# Minibinder mutations against damage-inducible protein DinB

The target is damage-inducible protein DinB from an Acidobacteriota bacterium.

Target sequence: MNNREYFLKRWDGEQRAFSEVLRAVPNDQLSYTPHERSTKAGDLAWQIALEQRLLIDLLDKQKMVWESLPRPESIDGIVAAYDEATNTLRDKLKHFDDSKWELPAKFMFGEHVAGESTVQDFAWGFLFDLVHHRGQLTAYLRPMGAKVPSIYGPSGDSGAGS

Starting binder: MSEMIRRVLDLFRERRPEFADEFEQFLRDQGVPMDPDGEVSEDAAQMMLYFGQRNGLRDEVQEIIDEVRQ

A model of the two together, with the target as the first chain:
Amino acid sequence: MNNREYFLKRWDGEQRAFSEVLRAVPNDQLSYTPHERSTKAGDLAWQIALEQRLLIDLLDKQKMVWESLPRPESIDGIVAAYDEATNTLRDKLKHFDDSKWELPAKFMFGEHVAGESTVQDFAWGFLFDLVHHRGQLTAYLRPMGAKVPSIYGPSGDSGAGS
Amino acid sequence: MSEMIRRVLDLFRERRPEFADEFEQFLRDQGVPMDPDGEVSEDAAQMMLYFGQRNGLRDEVQEIIDEVRQ
């Protein structure tokens, strides 16, 4: 299994947990934050969807141009964007040309180059950042009055052995 | 630093002092591109909004940018 195939396996294996955590966010709690210096639940959820979209551009163009998009008003809107992005990304990863996996790539603000690396390094880096944001959002769920889904093992809400 | 970027930084510090040092440092680390005529360029606006998005401040940052651009 080459690195691209392994990335697809690991990235795809995370998507059930992403989907369950996003869907667990109560729609009336998008502004929830545990502290004034902490990001809001809705913005964490939206960041997850936005980063999945950036990975599509990484594969298509070897260039990710950050674009600030307004957050949907509902968790359903965020989930729809996440589902669309991950369904598209899964197909693109499956058919991606392995000769391009280590090509140079850029992260940009408009025309300004903010970072340079390879397709491979950016793909793994964003997967780690996505998992980090999922972890942040998961920690918000119980304070928001939501049940915490099983991620890598059982939670107090999912019961023993889930 | 352009006058308009300075106005953004001043308004941000007034409204969210707890983030102000980090916001300013982020822009300096990116080498914020200055519009020669003193406007907030689209590149700079996206950098500011990126910081806002990651810190739950996206709408507030957008408001500040809009105020300075008027």

Every structure and outcome described here was computed, and none was measured.

## 1. D43M

With D43M, the modelled interface deteriorated relative to the starting design. In binder helix 3, Asp43 had rested against the target's Gly110–His112 loop and strand, hydrogen bonding to the backbone of Glu111 and His112. Methionine made only packing contacts, with target Phe109 and His112, and binder Gln30 and Gln53 also lost some packing. A nonpolar side chain may suit this partly polar spot less well than an acid. The start remained the working design.

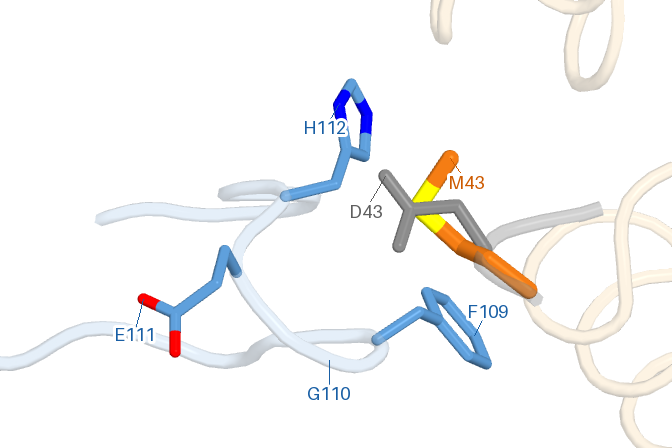
D43M beside target Phe109, Gly110, Glu111 and His112, with the old side chain gray, the new one orange and target residues blue. These views use one predicted model apiece and draw its polar contacts as dashes; the description keeps to bonds found in a majority of the models.

## 2. N55Y

N55Y was predicted to be neutral. Asparagine and tyrosine alike only grazed target Thr39 from binder helix 3, so the ring found little to engage. Elsewhere, binder Arg16 took over contact with target Arg37 from Glu18 and Phe19, to no net advantage. The working design was unchanged.

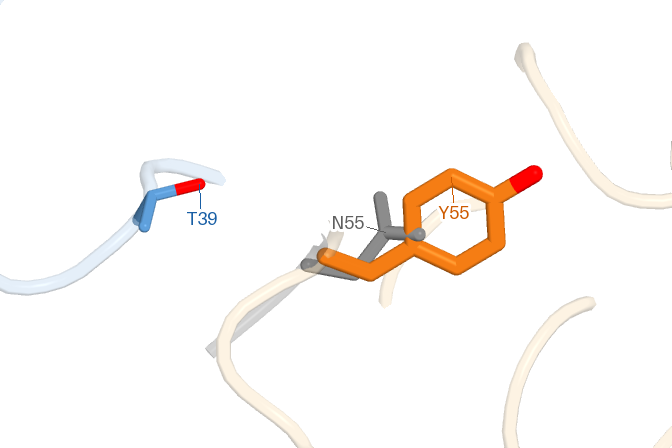
N55Y beside target Thr39.

## 3. E18S+D43E

E18S+D43E came out ahead in the prediction and became the working design. Glu18, in binder helix 2, had leaned on target Arg37 but lay near the like charge of target Glu36. Serine made no lasting contact and may have relieved that repulsion. Binder Arg16 and Pro17 now met Arg37, with Arg16 hydrogen bonding to its backbone.

Binder Glu43 gave up the aspartate's backbone bonds and lay against target Phe109 and His112, much as methionine had, but retained the negative charge. Those bonds were evidently dispensable in this combination. Neither mutation was tested alone, so the credit cannot be divided.

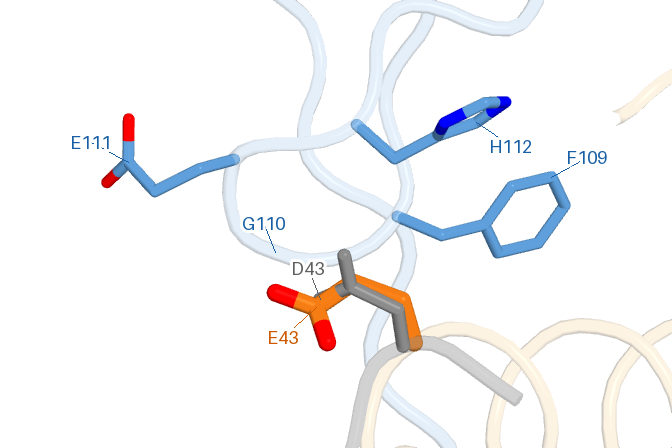
D43E beside target Phe109, Gly110, Glu111 and His112.

## 4. L49N

L49N was predicted to be strongly deleterious and was dropped. Both side chains touched target Ser68 from binder helix 3, but binder Arg16 and Pro17 lost contacts with target Arg37, and binder Gln30 traded its hydrogen bond to target His112 for one made through its backbone. Asparagine is more polar than leucine and less inclined to form helices, so it may have unsettled the helix that carries most of the interface.

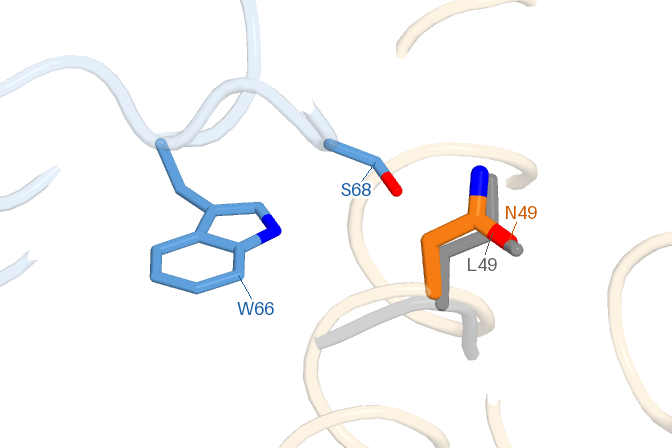
L49N beside target Trp66 and Ser68.

## 5. Q46R+Q53L

The Q46R+Q53L mutant fell far behind in the prediction and was discarded. It could not be placed reliably on the target. In binder helix 3, Gln46 had hydrogen bonded to the backbone of target Ser68 and touched Phe109, while Gln53 had bonded to the backbone of target Asp43 and touched Trp66. Leucine cannot make such a side-chain bond, and arginine is longer and charged. Either mutation could have been responsible.

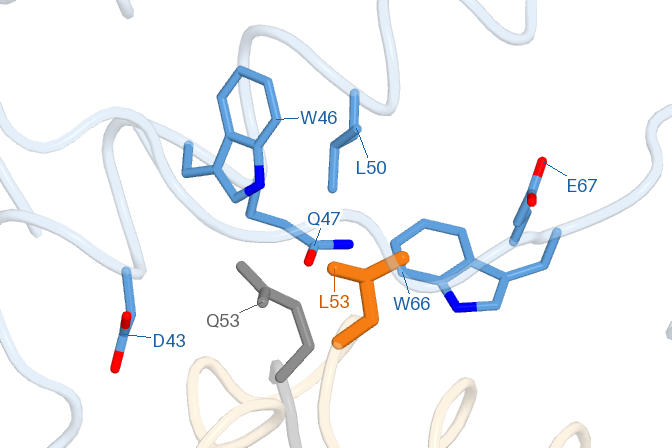
Q53L laid onto the earlier design's pose, beside target Asp43, Trp46, Gln47, Leu50, Trp66 and Glu67.

## 6. R16W+Y50L

Under R16W+Y50L the modelled interface deteriorated sharply, leaving the binding mode uncertain. Arg16, in a binder loop, had hydrogen bonded to the backbone of target Glu36, Arg37 and Ser38. Tyr50, in binder helix 3, had nestled against the target's aromatic Trp66, Phe107 and Phe109. Tryptophan lacks arginine's flexible array of donors, and leucine offers less surface than a ring, but their effects could not be separated. Neither was kept.

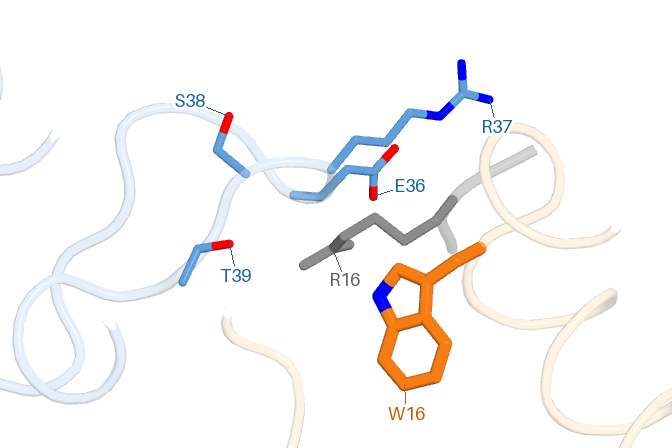
R16W laid onto the earlier design's pose, beside target Glu36, Arg37, Ser38 and Thr39.

## 7. R54Y

R54Y was predicted to be very harmful, and no dependable arrangement of the complex emerged. From binder helix 3, Arg54 had formed salt bridges with target Glu51 and Asp129 and a hydrogen bond to His133. Uncharged tyrosine cannot pair with these acids in the same way, which suggests that the site needs a long, positive side chain. The working design retained arginine.

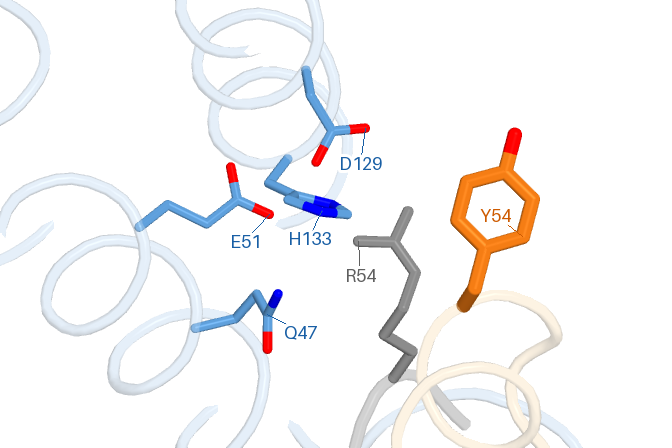
R54Y beside target Gln47, Glu51, Asp129 and His133.

## 8. R15Y

R15Y came out behind in the prediction and was set aside. At the end of binder helix 1, Arg15 had only brushed target Glu36 and Arg37. Tyrosine settled against Arg37, but binder Arg16 lost its packing and backbone hydrogen bond there, and Pro17 lost its contact too. The ring seems to have displaced more useful interactions than it supplied.

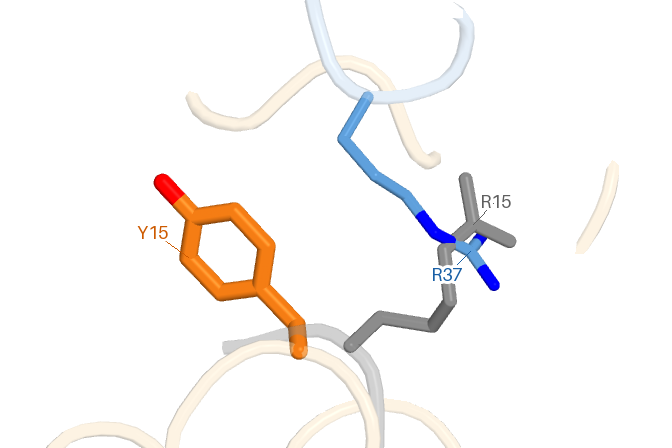
R15Y beside target Arg37, with the old binder laid onto the new pose.

## 9. N55Y

N55Y, now added to E18S+D43E, was predicted to be beneficial and joined the working design. Like the asparagine before it, Tyr55 scarcely reached target Thr39. Nearby, however, binder Gln53 gained a hydrogen bond to target Gln47 and packing against Leu50. The benefit may therefore have been indirect, through the seating of helix 3. The same mutation had been neutral in the starting design, so its effect appeared to depend on the background.

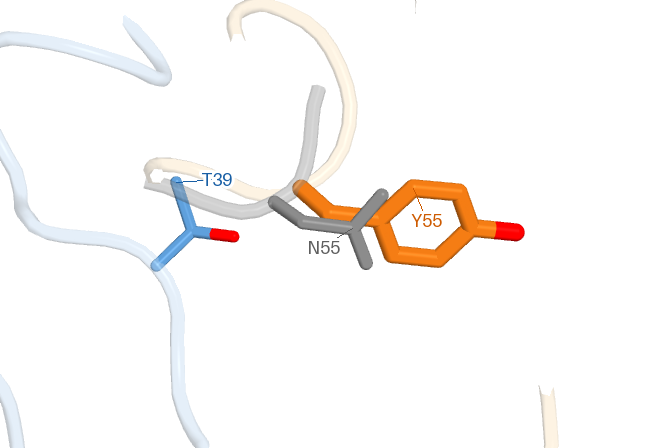
N55Y beside target Thr39.

## 10. F23L

The modelled interface improved with F23L, and the mutation was carried forward. Neither side chain at this position in binder helix 2 had a stable contact with the target, and no contacts changed elsewhere. Leucine might fit better within the binder, but the interface itself offered no explanation.

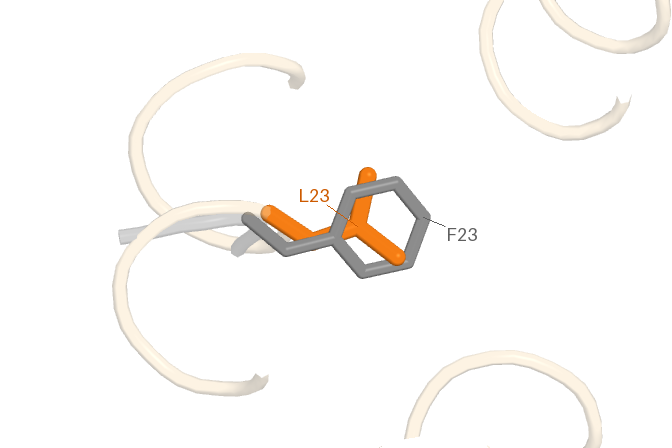
F23L, with no target residue near enough to draw.

## 11. D10R

D10R was predicted to be deleterious and was not adopted. Position 10, in binder helix 1, stayed clear of the target with either residue. Even so, binder Arg16 lost its hydrogen bond to the backbone of target Arg37, and Pro17 lost its packing there. Reversing a charge near the binder's Arg13, Arg15 and Arg16 may have disturbed that loop.

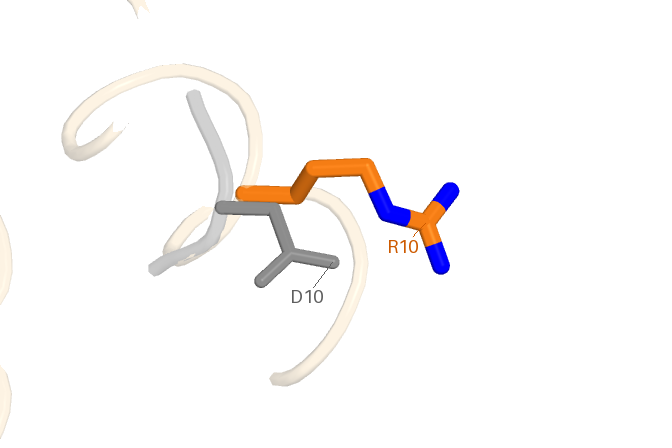
D10R, with no target residue near enough to draw.

## 12. Q53H

With Q53H, the modelled interface deteriorated, so glutamine stayed. Binder Gln53 had hydrogen bonded to target Gln47 and the backbone of target Asp43 while lying against Leu50 and Trp66. Histidine kept only the Trp66 contact, and binder Arg58 came away from target Pro70. A flexible amide probably reaches these polar partners more easily than a rigid ring does.

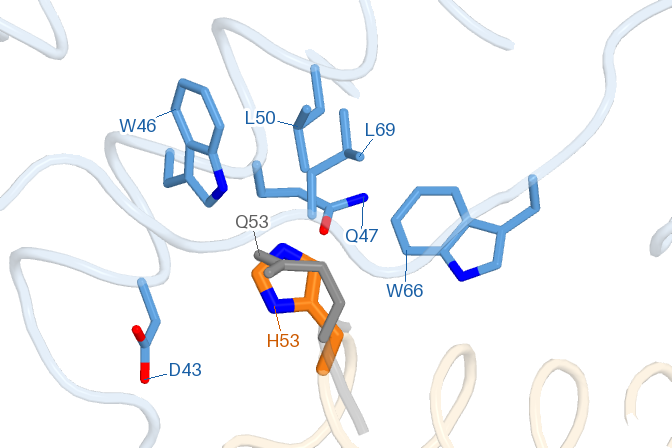
Q53H beside target Asp43, Trp46, Gln47, Leu50, Trp66 and Leu69.

## 13. F26L

F26L finished well behind in the prediction and was rejected. Phe26, in binder helix 2, had only skimmed target Phe109, and leucine made no persistent contact. The wider losses were around it: binder Gln30 no longer bonded to target His112 or touched Ala114, and binder Met47 left His112. The phenyl ring may brace these neighbours, making it more important than its slight direct contact suggested.

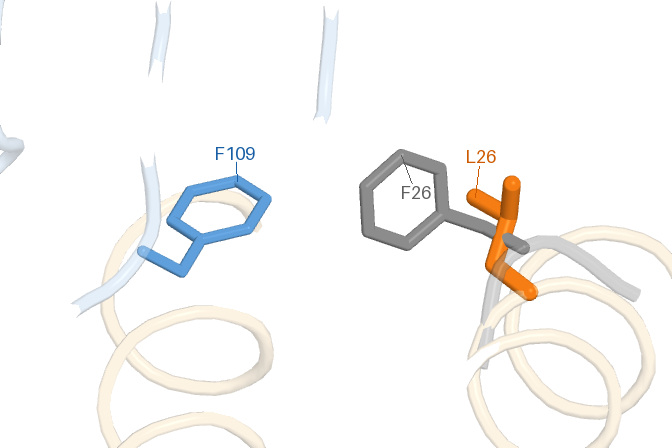
F26L beside target Phe109.

## 14. F19R

F19R was predicted to be harmless, though not helpful enough to keep. In the working design, Phe19 of binder helix 2 had no regular contact with the target, and arginine made none either. Binder Phe26 gained packing on target Phe109 while binder Gln53 lost its bond to the backbone of target Asp43, with little overall effect.

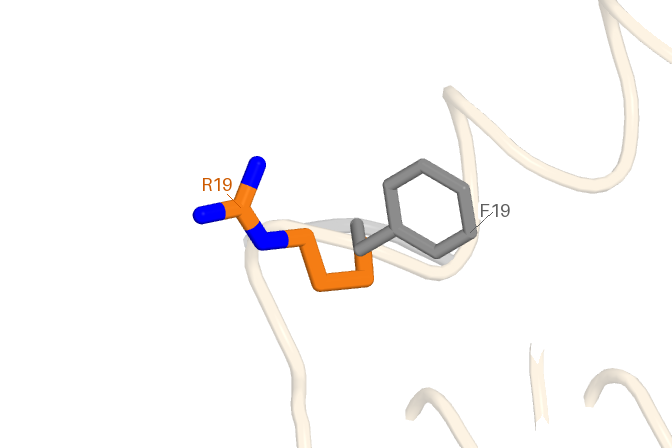
F19R, with no target residue near enough to draw.

## 15. R6E

The prediction was essentially unchanged by R6E, and the working design kept Arg6. Neither residue engaged the target from binder helix 1, and no other contacts shifted. Charge reversal was tolerated here, unlike at position 10, perhaps because this site lies farther from the Arg16 loop.

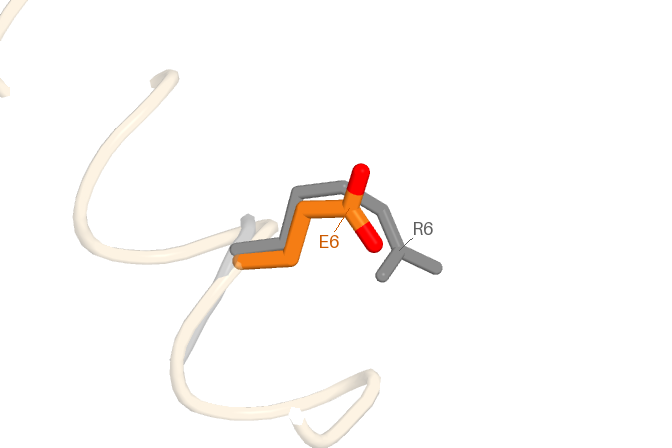
R6E, with no target residue near enough to draw.

## 16. E22D

E22D was predicted to be neutral and was not retained. It shortened an acidic side chain in binder helix 2 while preserving its charge. Neither version made lasting contact with the target, which probably explains the indifference.

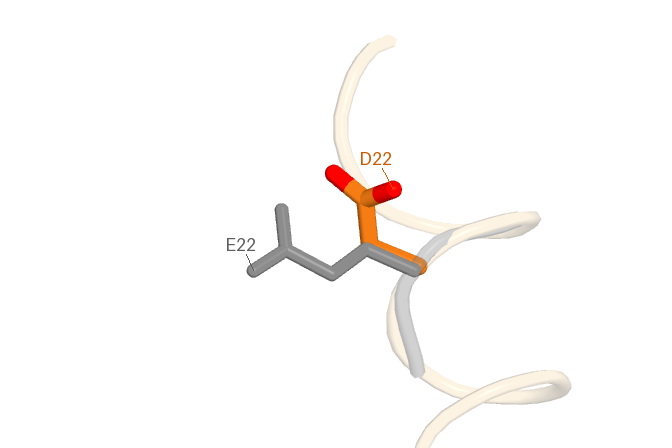
E22D, with no target residue near enough to draw.

## 17. Q70A

Q70A came out level with the working design, which stayed as it was. The binder's last residue had no sustained target contact as either glutamine or alanine, so trimming it left the modelled interface intact.

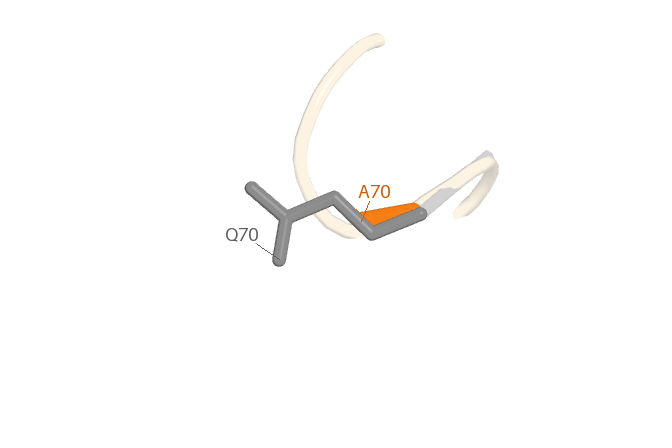
Q70A, with no target residue near enough to draw.

## 18. M47S

M47S was predicted to be severely harmful and was discarded. Met47, in binder helix 3, had spanned target Phe109 and His112, whereas serine reached only Phe109. Binder Gln30 also lost its contacts with target His112 and Ala114, and binder Gln46 came off Phe109. A small polar residue probably left too little bulk to hold this patch together.

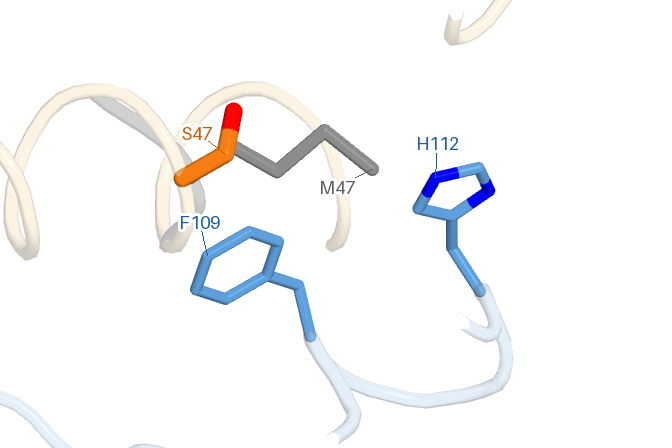
M47S beside target Phe109 and His112.

## The resulting design

The best design carried E18S+F23L+D43E+N55Y. It came out far ahead of the start in the prediction, and its interface was modelled with confidence.

Final binder: MSEMIRRVLDLFRERRPSFADELEQFLRDQGVPMDPDGEVSEEAAQMMLYFGQRYGLRDEVQEIIDEVRQ

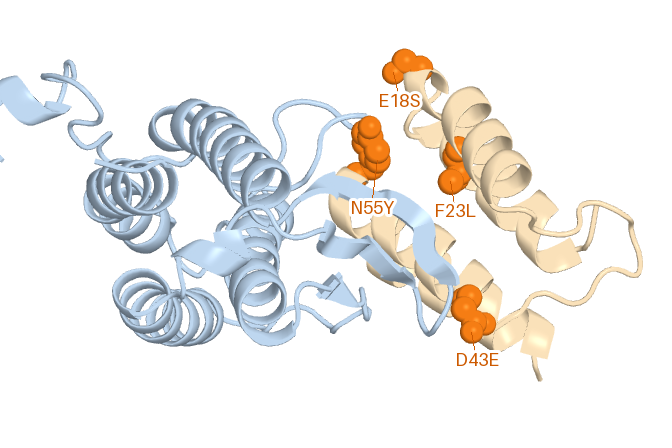
The final complex, with the target pale blue, the binder pale orange and the side chains that differ from the start as orange spheres.

## What the predictions favor against DinB

The predictions favor an interface centred on binder helix 3. Arg54 supplies a positive charge for target Glu51 and Asp129, and Gln53 a flexible amide for target Gln47. Met47 provides a long nonpolar side chain across target Phe109 and His112, with Leu49 beside Ser68. The aromatic Tyr50, against target Trp66, Phe107 and Phe109, and the amide of Gln46 also look worth keeping, although each was changed only in a double mutant.

At the edges, the predictions favor binder Arg16 and Pro17 against target Arg37, and binder Gln30 against target His112, apparently supported by Phe26. Ser18 and Glu43 helped as a pair, while Leu23 and Tyr55 helped with little or no direct contact. Binder positions 6, 19, 22 and 70 tolerated the mutations tried.

The changes to avoid are small or polar replacements at binder positions 47 and 49, a smaller side chain at 26, methionine at 43, histidine at 53 and loss of the charge at 54. Tyrosine at 15 and arginine at 10 were also disfavored, and both weakened the modelled hold of the binder's Arg16 loop on target Arg37.